Client: A tyrosine on a strand near the target's N-terminus sits within the site this nanobody covers. The target is a bacterial YafQ family toxin: MFEVKYTTRFKKDYKLLKKRGCDMNKLLDVIDVLREGRELPPQYKDHPLRGDYEGHRDCHIEPDWILIYYKNENTLVLSLTRTGTHSDVF

The starting nanobody is: QVQLVESGGGLVQAGGSLRLSCAASGYTSLIDVMGWFRQAPGKEREGVAAMLIFLDDTLYADSVKGRFTISRDKGKNTVYLQMDSLKPEDTATYYCAASFSPNRFRKWDHWGQGTQVTVSS

Computed backbone of the complex, before any changes:
Amino acid sequence: MFEVKYTTRFKKDYKLLKKRGCDMNKLLDVIDVLREGRELPPQYKDHPLRGDYEGHRDCHIEPDWILIYYKNENTLVLSLTRTGTHSDVF
Amino acid sequence: QVQLVESGGGLVQAGGSLRLSCAASGYTSLIDVMGWFRQAPGKEREGVAAMLIFLDDTLYADSVKGRFTISRDKGKNTVYLQMDSLKPEDTATYYCAASFSPNRFRKWDHWGQGTQVTVSS
């Protein structure tokens, strides 16, 4: 089980998406899978990132709703970096 | 491993106020949600309010919206339930609860012993 860290920017992203009326339970479900160290089902299109987010991963809560995160397998820390549409995050 | 201790219950007249406290101790660093439940004699336990500790998101039962407020200290070890405009129907044993899962806050694995709130007419 990973210790979850919510970055300051992620907390702002969370509030914004809640104000937009997004179903936040979908995001919390994905966080639970990741926190438990389970593999995300294929529909989430989980994949590594390059460039500015080198070392991070991207998964799709919905087609235009992404979660950017980082897992440290040695320390068992799950860092939640950003969430939102592609234009919100990139 | 996690211990929850409620305080602040008592007897109050209708229209009055009480503030409940719940202090968490033990392995608290992974507590992601804390909340309050209540149970009146002959009734099922019901959720009253909950707070996602790190995301600062709150949830309330419809019967208490606008009257009750959940809050916490800057540290995550203590949550409060401010109960205003109390009604006789609010009479119950109030329980603090905690979970390590933000999405699983309805599956509450850690419970306090409860504190009695009695609202007289």

What holds them together?

Consultant: Every structure and binding effect here is computed, not measured, and numbering is sequential along each chain. That tyrosine is the target's Y6, which the binder's D32, F54 and L55 surround. CDR2 also reaches the target's Y14 and K18, while CDR3 lies along its helical L28, D29 and D32.

Client: What does D57->Y in CDR2 do?

Consultant: It is predicted to diminish binding sharply. The binder's D57 hydrogen-bonds to the target's Y14 and forms a salt bridge with K18. With a bulky, neutral tyrosine there, no reliable binding arrangement emerges, so the starting design remains the baseline.

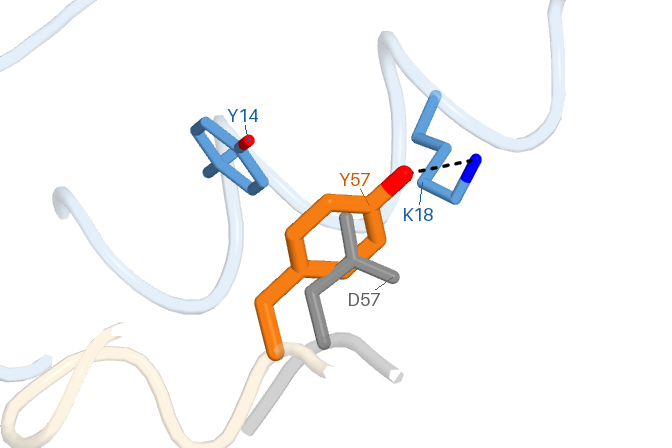
D57->Y beside the target's Y14 and K18, with the old side chain gray, the new one orange and target residues blue. Dashes in these pictures mark polar contacts in a single prediction; only those that persist from model to model count as bonds in the text.

Client: And L52->I/P102->A, in CDR2 and CDR3?

Consultant: This variant comes out ahead in the prediction and becomes the baseline. Both positions still rest against the target's L28, and A102 adds a backbone hydrogen bond to the target's D32, plausibly through the amide hydrogen that proline lacks. The binder's L30 and D32 also engage the target's R35, and its R106 pairs with the target's D29. Neither substitution can take sole credit.

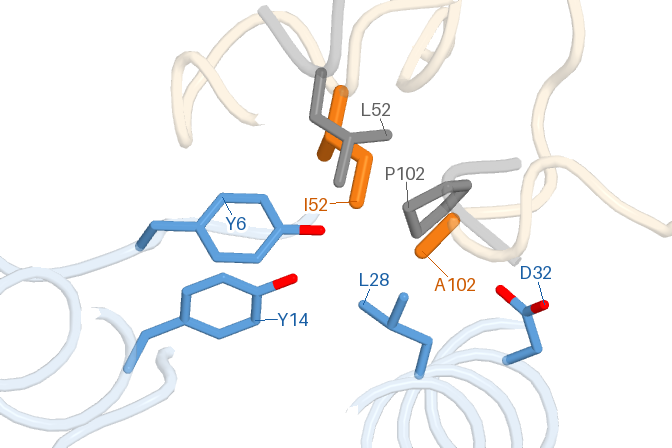
L52->I/P102->A with the target's Y6, Y14, L28 and D32.

Client: What about N103->I in CDR3?

Consultant: It comes out far behind in the prediction. The binder's N103 hydrogen-bonds to the target's D29, which an isoleucine side chain cannot do, and the variant has no dependable pose. That acidic spot seems to need a polar partner.

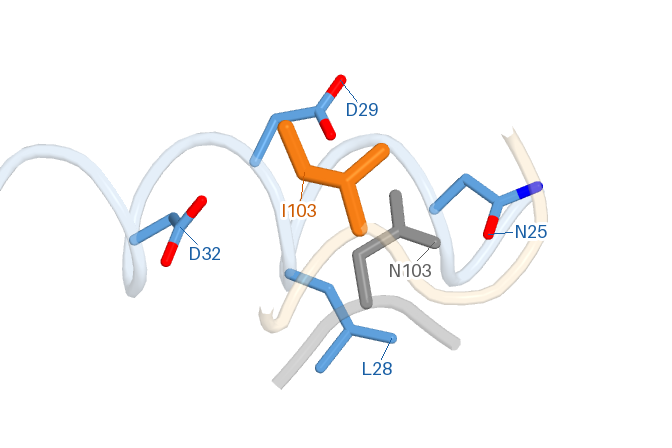
N103->I near the target's N25, L28, D29 and D32.

Client: How does S29->V/L30->K in CDR1 fare?

Consultant: Predicted binding is greatly diminished. Position 29 only grazes the target either way. The binder's L30, however, lies against the target's M1 and E3 and bonds to R35 through its backbone, whereas lysine merely brushes E3 and R35. The binder's D32 and F54 also leave the target's Y6. A positive charge near R35 may be unwelcome.

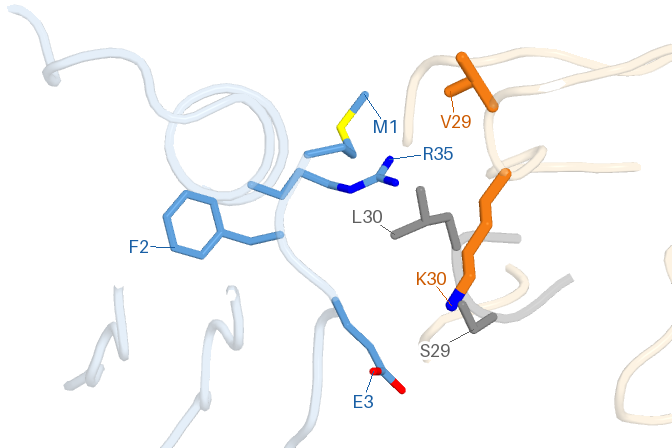
S29->V/L30->K with the target's M1, F2, E3 and R35.

Client: What happens with L55->F/F100->H, in CDR2 and CDR3?

Consultant: The prediction puts it far behind. The binder's L55 nestles among the target's Y6, F10, K11 and Y14, and phenylalanine loses K11. H100 keeps the backbone bond to the target's R35 but gives up M1. The binder's D32 leaves Y6 and approaches the target's D32, a like charge. Either substitution could be responsible.

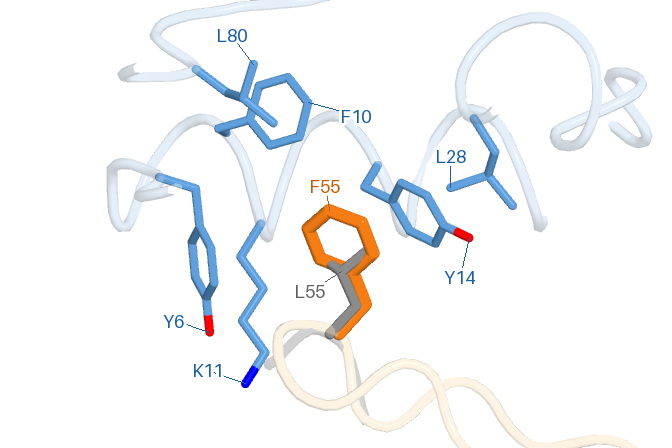
L55->F among the target's Y6, F10, K11, Y14, L28 and L80.

Client: And D57->E?

Consultant: It is predicted to diminish binding severely. Glutamate preserves the salt bridge with the target's K18 but loses both the hydrogen bond and the packing with Y14, and the binder's L55 slips off the target's F10. Charge alone appears insufficient: aspartate's shorter reach probably lets it serve Y14 and K18 together.

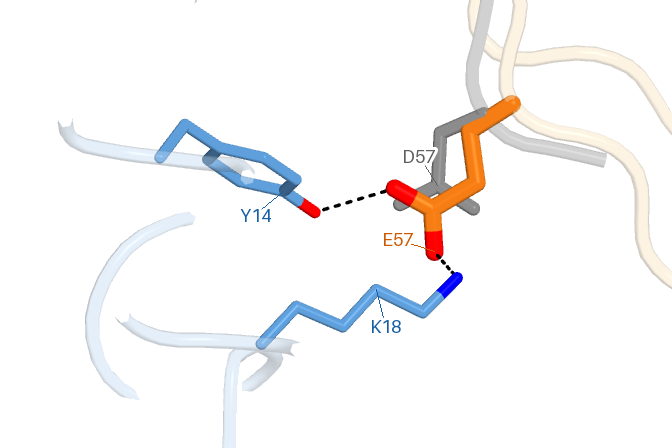
D57->E beside the target's Y14 and K18.

Client: What about L30->D/S101->K, in CDR1 and CDR3?

Consultant: This pair lands far behind in the prediction. The binder's D30 keeps none of leucine's contacts with the target's M1, E3 and R35. K101 trades serine's hydrogen bond to the target's D32 for glancing contact with M1 and R35. The nanobody shifts, losing contacts with Y6 and L28, so charges that look complementary need not find their partners.

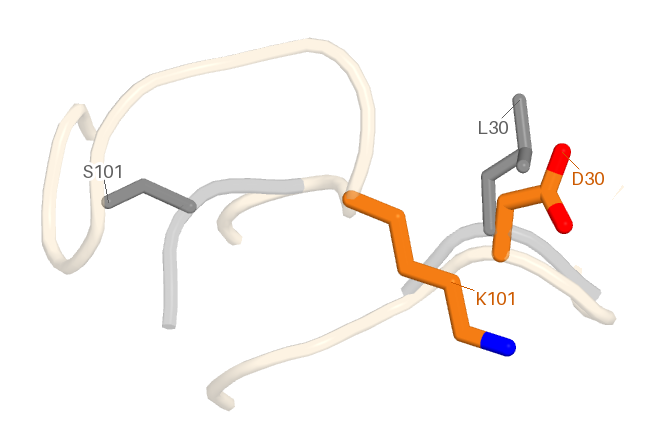
L30->D/S101->K, with the old binder laid onto the new pose and no target residue close enough to draw.

Client: And N103->Y/F105->L, both in CDR3?

Consultant: Binding is predicted to be much diminished. The binder's Y103 leans on the target's D32 instead of hydrogen-bonding to D29, and L105 skims the target's L28 where phenylalanine lay against N25. The pose moves, and CDR1 loses hydrogen bonds to Y6 and R35. This fits a need for asparagine at 103, though the smaller side chain at 105 may contribute.

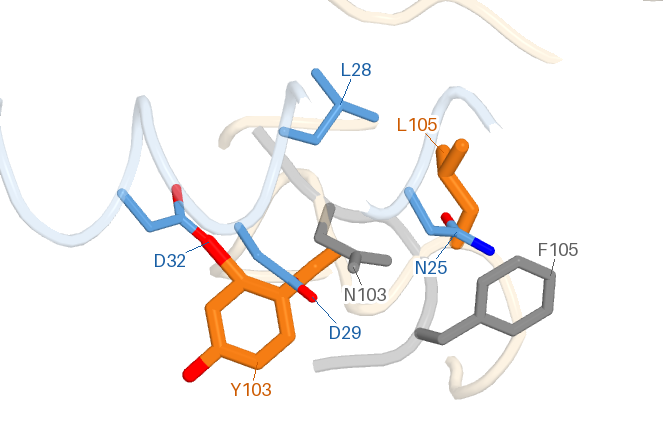
N103->Y/F105->L with the target's N25, L28, D29 and D32.

Client: What does D32->P/F54->Q do, in CDR1 and CDR2?

Consultant: It is predicted to boost binding, and both substitutions carry forward. Proline surrenders the binder aspartate's hydrogen bond to the target's Y6 and its salt bridge with R35, while Q54 rests on Y6 as phenylalanine did. The binder's A102 moves from the target's L28 to I31. These contacts do not readily explain the gain.

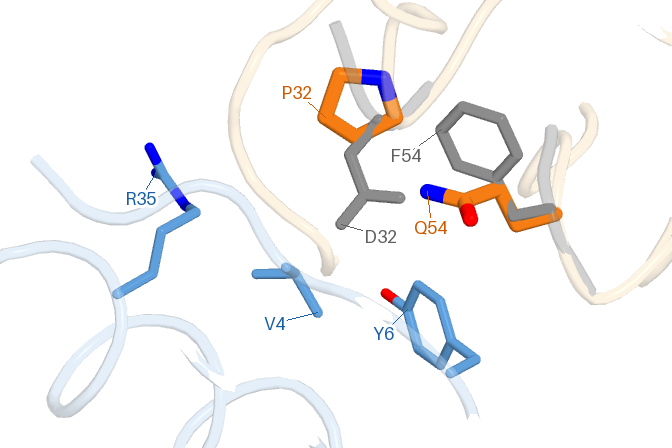
D32->P/F54->Q with the target's V4, Y6 and R35.

Client: How about L55->D/A102->P?

Consultant: It falls far behind in the prediction, with no credible pose. The binder's L55 sits against the target's Y6, F10 and Y14, an aromatic patch ill suited to a charge. Proline at 102 cannot donate a backbone hydrogen bond to the target's D32. Since the starting design docks with that proline, aspartate is the likelier cause.

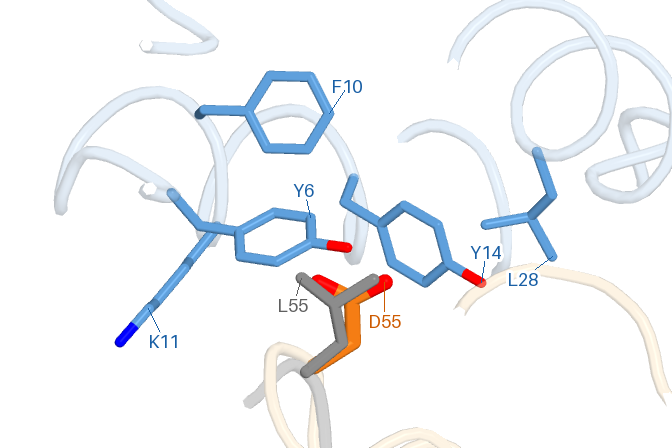
L55->D laid onto the earlier design's pose, near the target's Y6, F10, K11, Y14 and L28.

Client: And D57->E/F100->Y?

Consultant: A large drop in binding is predicted. The binder's E57 touches the target's Y14 and pairs with K18, but again lacks the hydrogen bond to Y14. Y100 keeps its backbone bond to the target's R35 and reaches M1, while contacts with F10, I31 and N25 disappear. Glutamate's earlier result makes it the main suspect.

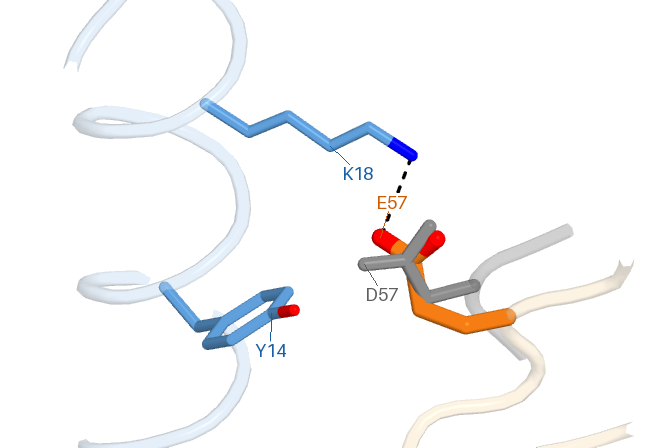
D57->E with the target's Y14 and K18.

Client: What about D56->E in CDR2?

Consultant: It comes out ahead in the prediction and is the new baseline. Neither aspartate nor glutamate at this binder position makes lasting contact with the target, so the contacts offer no explanation. An indirect effect on the loop is possible.

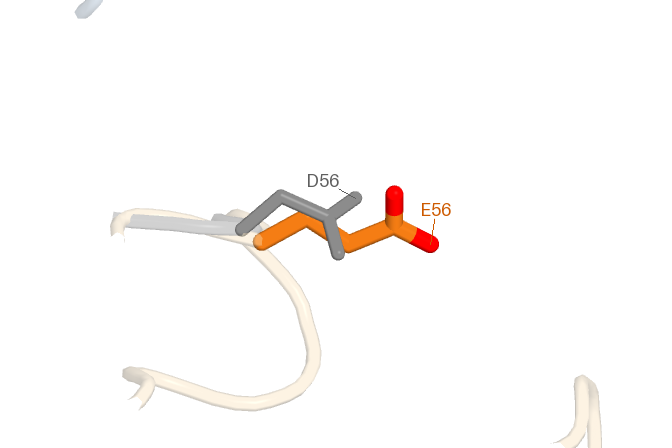
D56->E, with no target residue near enough to draw.

Client: How does I53->V/F100->Y compare?

Consultant: The prediction has it behind the baseline. The binder's position 53, in CDR2, stays clear of the target either way. Y100 adds contact with the target's M1, and the binder's L30 gains E3, but A102 and N103 lose their packing against the target's I31 and L28. Looser CDR3 packing may outweigh those additions.

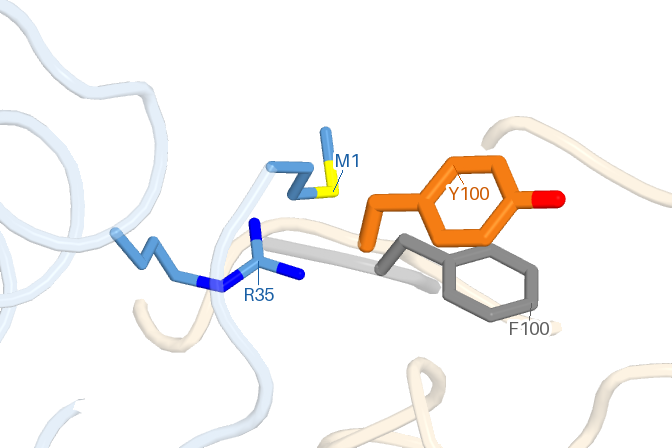
F100->Y beside the target's M1 and R35.

Client: And P32->N/F100->Y?

Consultant: Together they are predicted to boost binding, and the baseline takes both. The binder's N32 meets the target's V4, where proline had no steady partner. Y100 retains the backbone bond to the target's R35, and the binder's L30 settles against M1 and E3. Closer coverage of the target's N-terminus may be the benefit, but tyrosine's own contribution is not isolated.

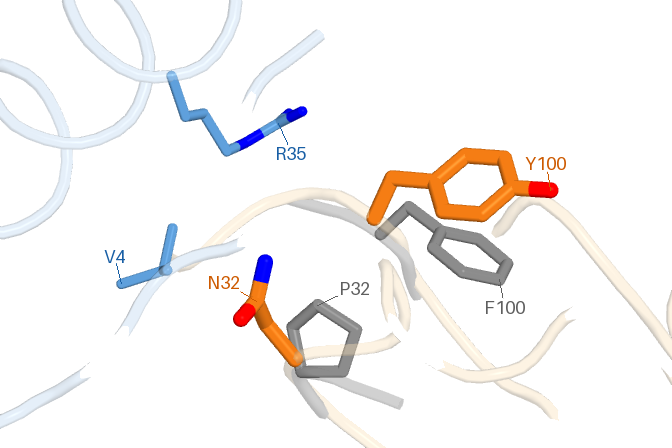
P32->N/F100->Y with the target's V4 and R35.

Client: What does Q54->W do?

Consultant: It is predicted to diminish binding. In this baseline, the binder's Q54 lies against the target's Y6 and hydrogen-bonds to the backbone of V4. Tryptophan spreads across V4, Y6, F10 and L80 and gains a backbone bond with Y6, but loses the bond to V4. The binder's N32, L55 and A102 lose contact with V4, Y6 and I31, respectively, suggesting that the large ring displaces other residues.

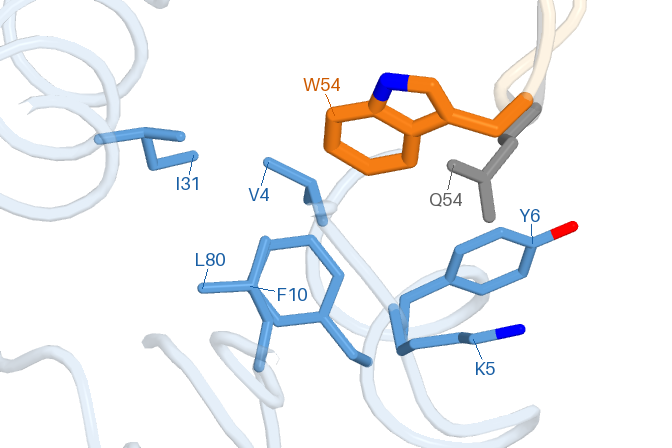
Q54->W among the target's V4, K5, Y6, F10, I31 and L80.

Client: And Q54->Y/D57->A?

Consultant: That variant trails far behind in the prediction. The binder's Y54 stays on the target's Y6 without bonding to V4. A57 still touches the target's Y14 but can form neither the hydrogen bond nor the salt bridge to K18. CDR1 also loses M1 and V4. Removing CDR2's polar anchors probably accounts for much of the loss.

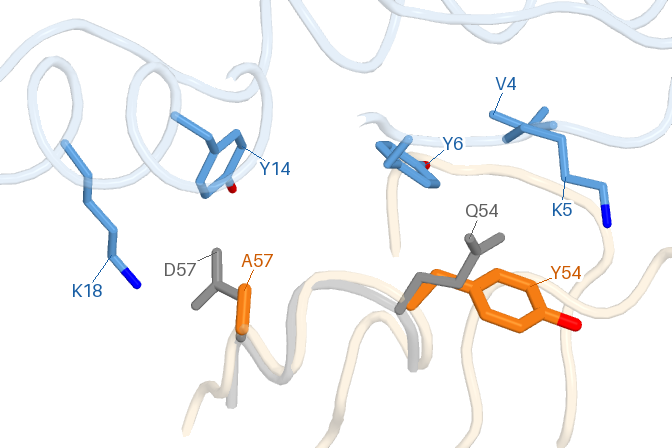
Q54->Y/D57->A with the target's V4, K5, Y6, Y14 and K18.

Client: What about Q54->V/S101->W?

Consultant: It comes out behind in the prediction. The binder's V54 touches the target's Y6 and K11 but lacks the bond to V4. W101 covers the target's M1, D32, R35 and E36 at the expense of serine's hydrogen bond to D32. CDR1 gains bonds to Y6 and R35 while losing M1 and V4. Broader contact apparently does not replace the original polar fit.

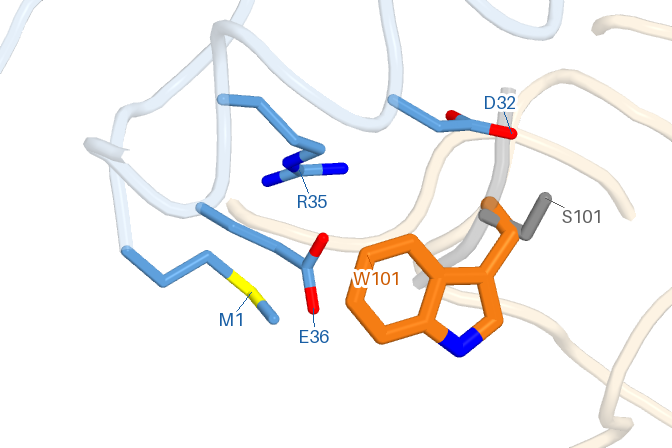
S101->W beside the target's M1, D32, R35 and E36.

Client: Which design is best overall?

Consultant: The one carrying D32->N/L52->I/F54->Q/D56->E/F100->Y/P102->A relative to the start. It comes out far ahead of that design in the prediction, with a confidently modelled interface: QVQLVESGGGLVQAGGSLRLSCAASGYTSLINVMGWFRQAPGKEREGVAAMIIQLEDTLYADSVKGRFTISRDKGKNTVYLQMDSLKPEDTATYYCAASYSANRFRKWDHWGQGTQVTVSS

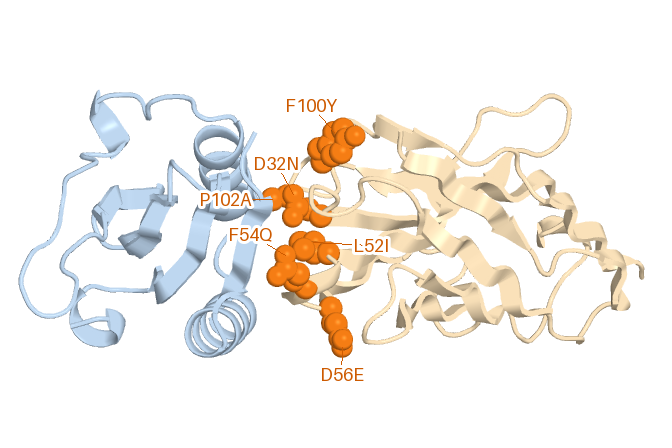
The final complex, with the target pale blue, the binder pale orange and side chains that differ from the start as orange spheres.

Client: So what does this target want from a binder?

Consultant: The predictions favor precisely sized polar side chains alongside modest hydrophobic ones. In CDR2, they favor aspartate at 57 for the target's Y14 and K18, glutamine at 54 for its V4 backbone, leucine at 55 between its Y6 and Y14, and isoleucine at 52 against L28. Glutamate at 56 helps without a clear reason.

In CDR3, they favor small residues at 101 and 102 bonding to the target's D32, and asparagine at 103 bonding to its D29, supported by the binder's R106. The binder's Y100 and F105 meet R35 and N25, while its L30 and N32 cover the target's N-terminus.

They disfavor lengthening or neutralizing the binder's D57, putting isoleucine at 103, and adding tryptophan at 54. Charges at 30 or 55 and long or bulky residues at 101 also look unfavorable, though that evidence comes only from paired substitutions.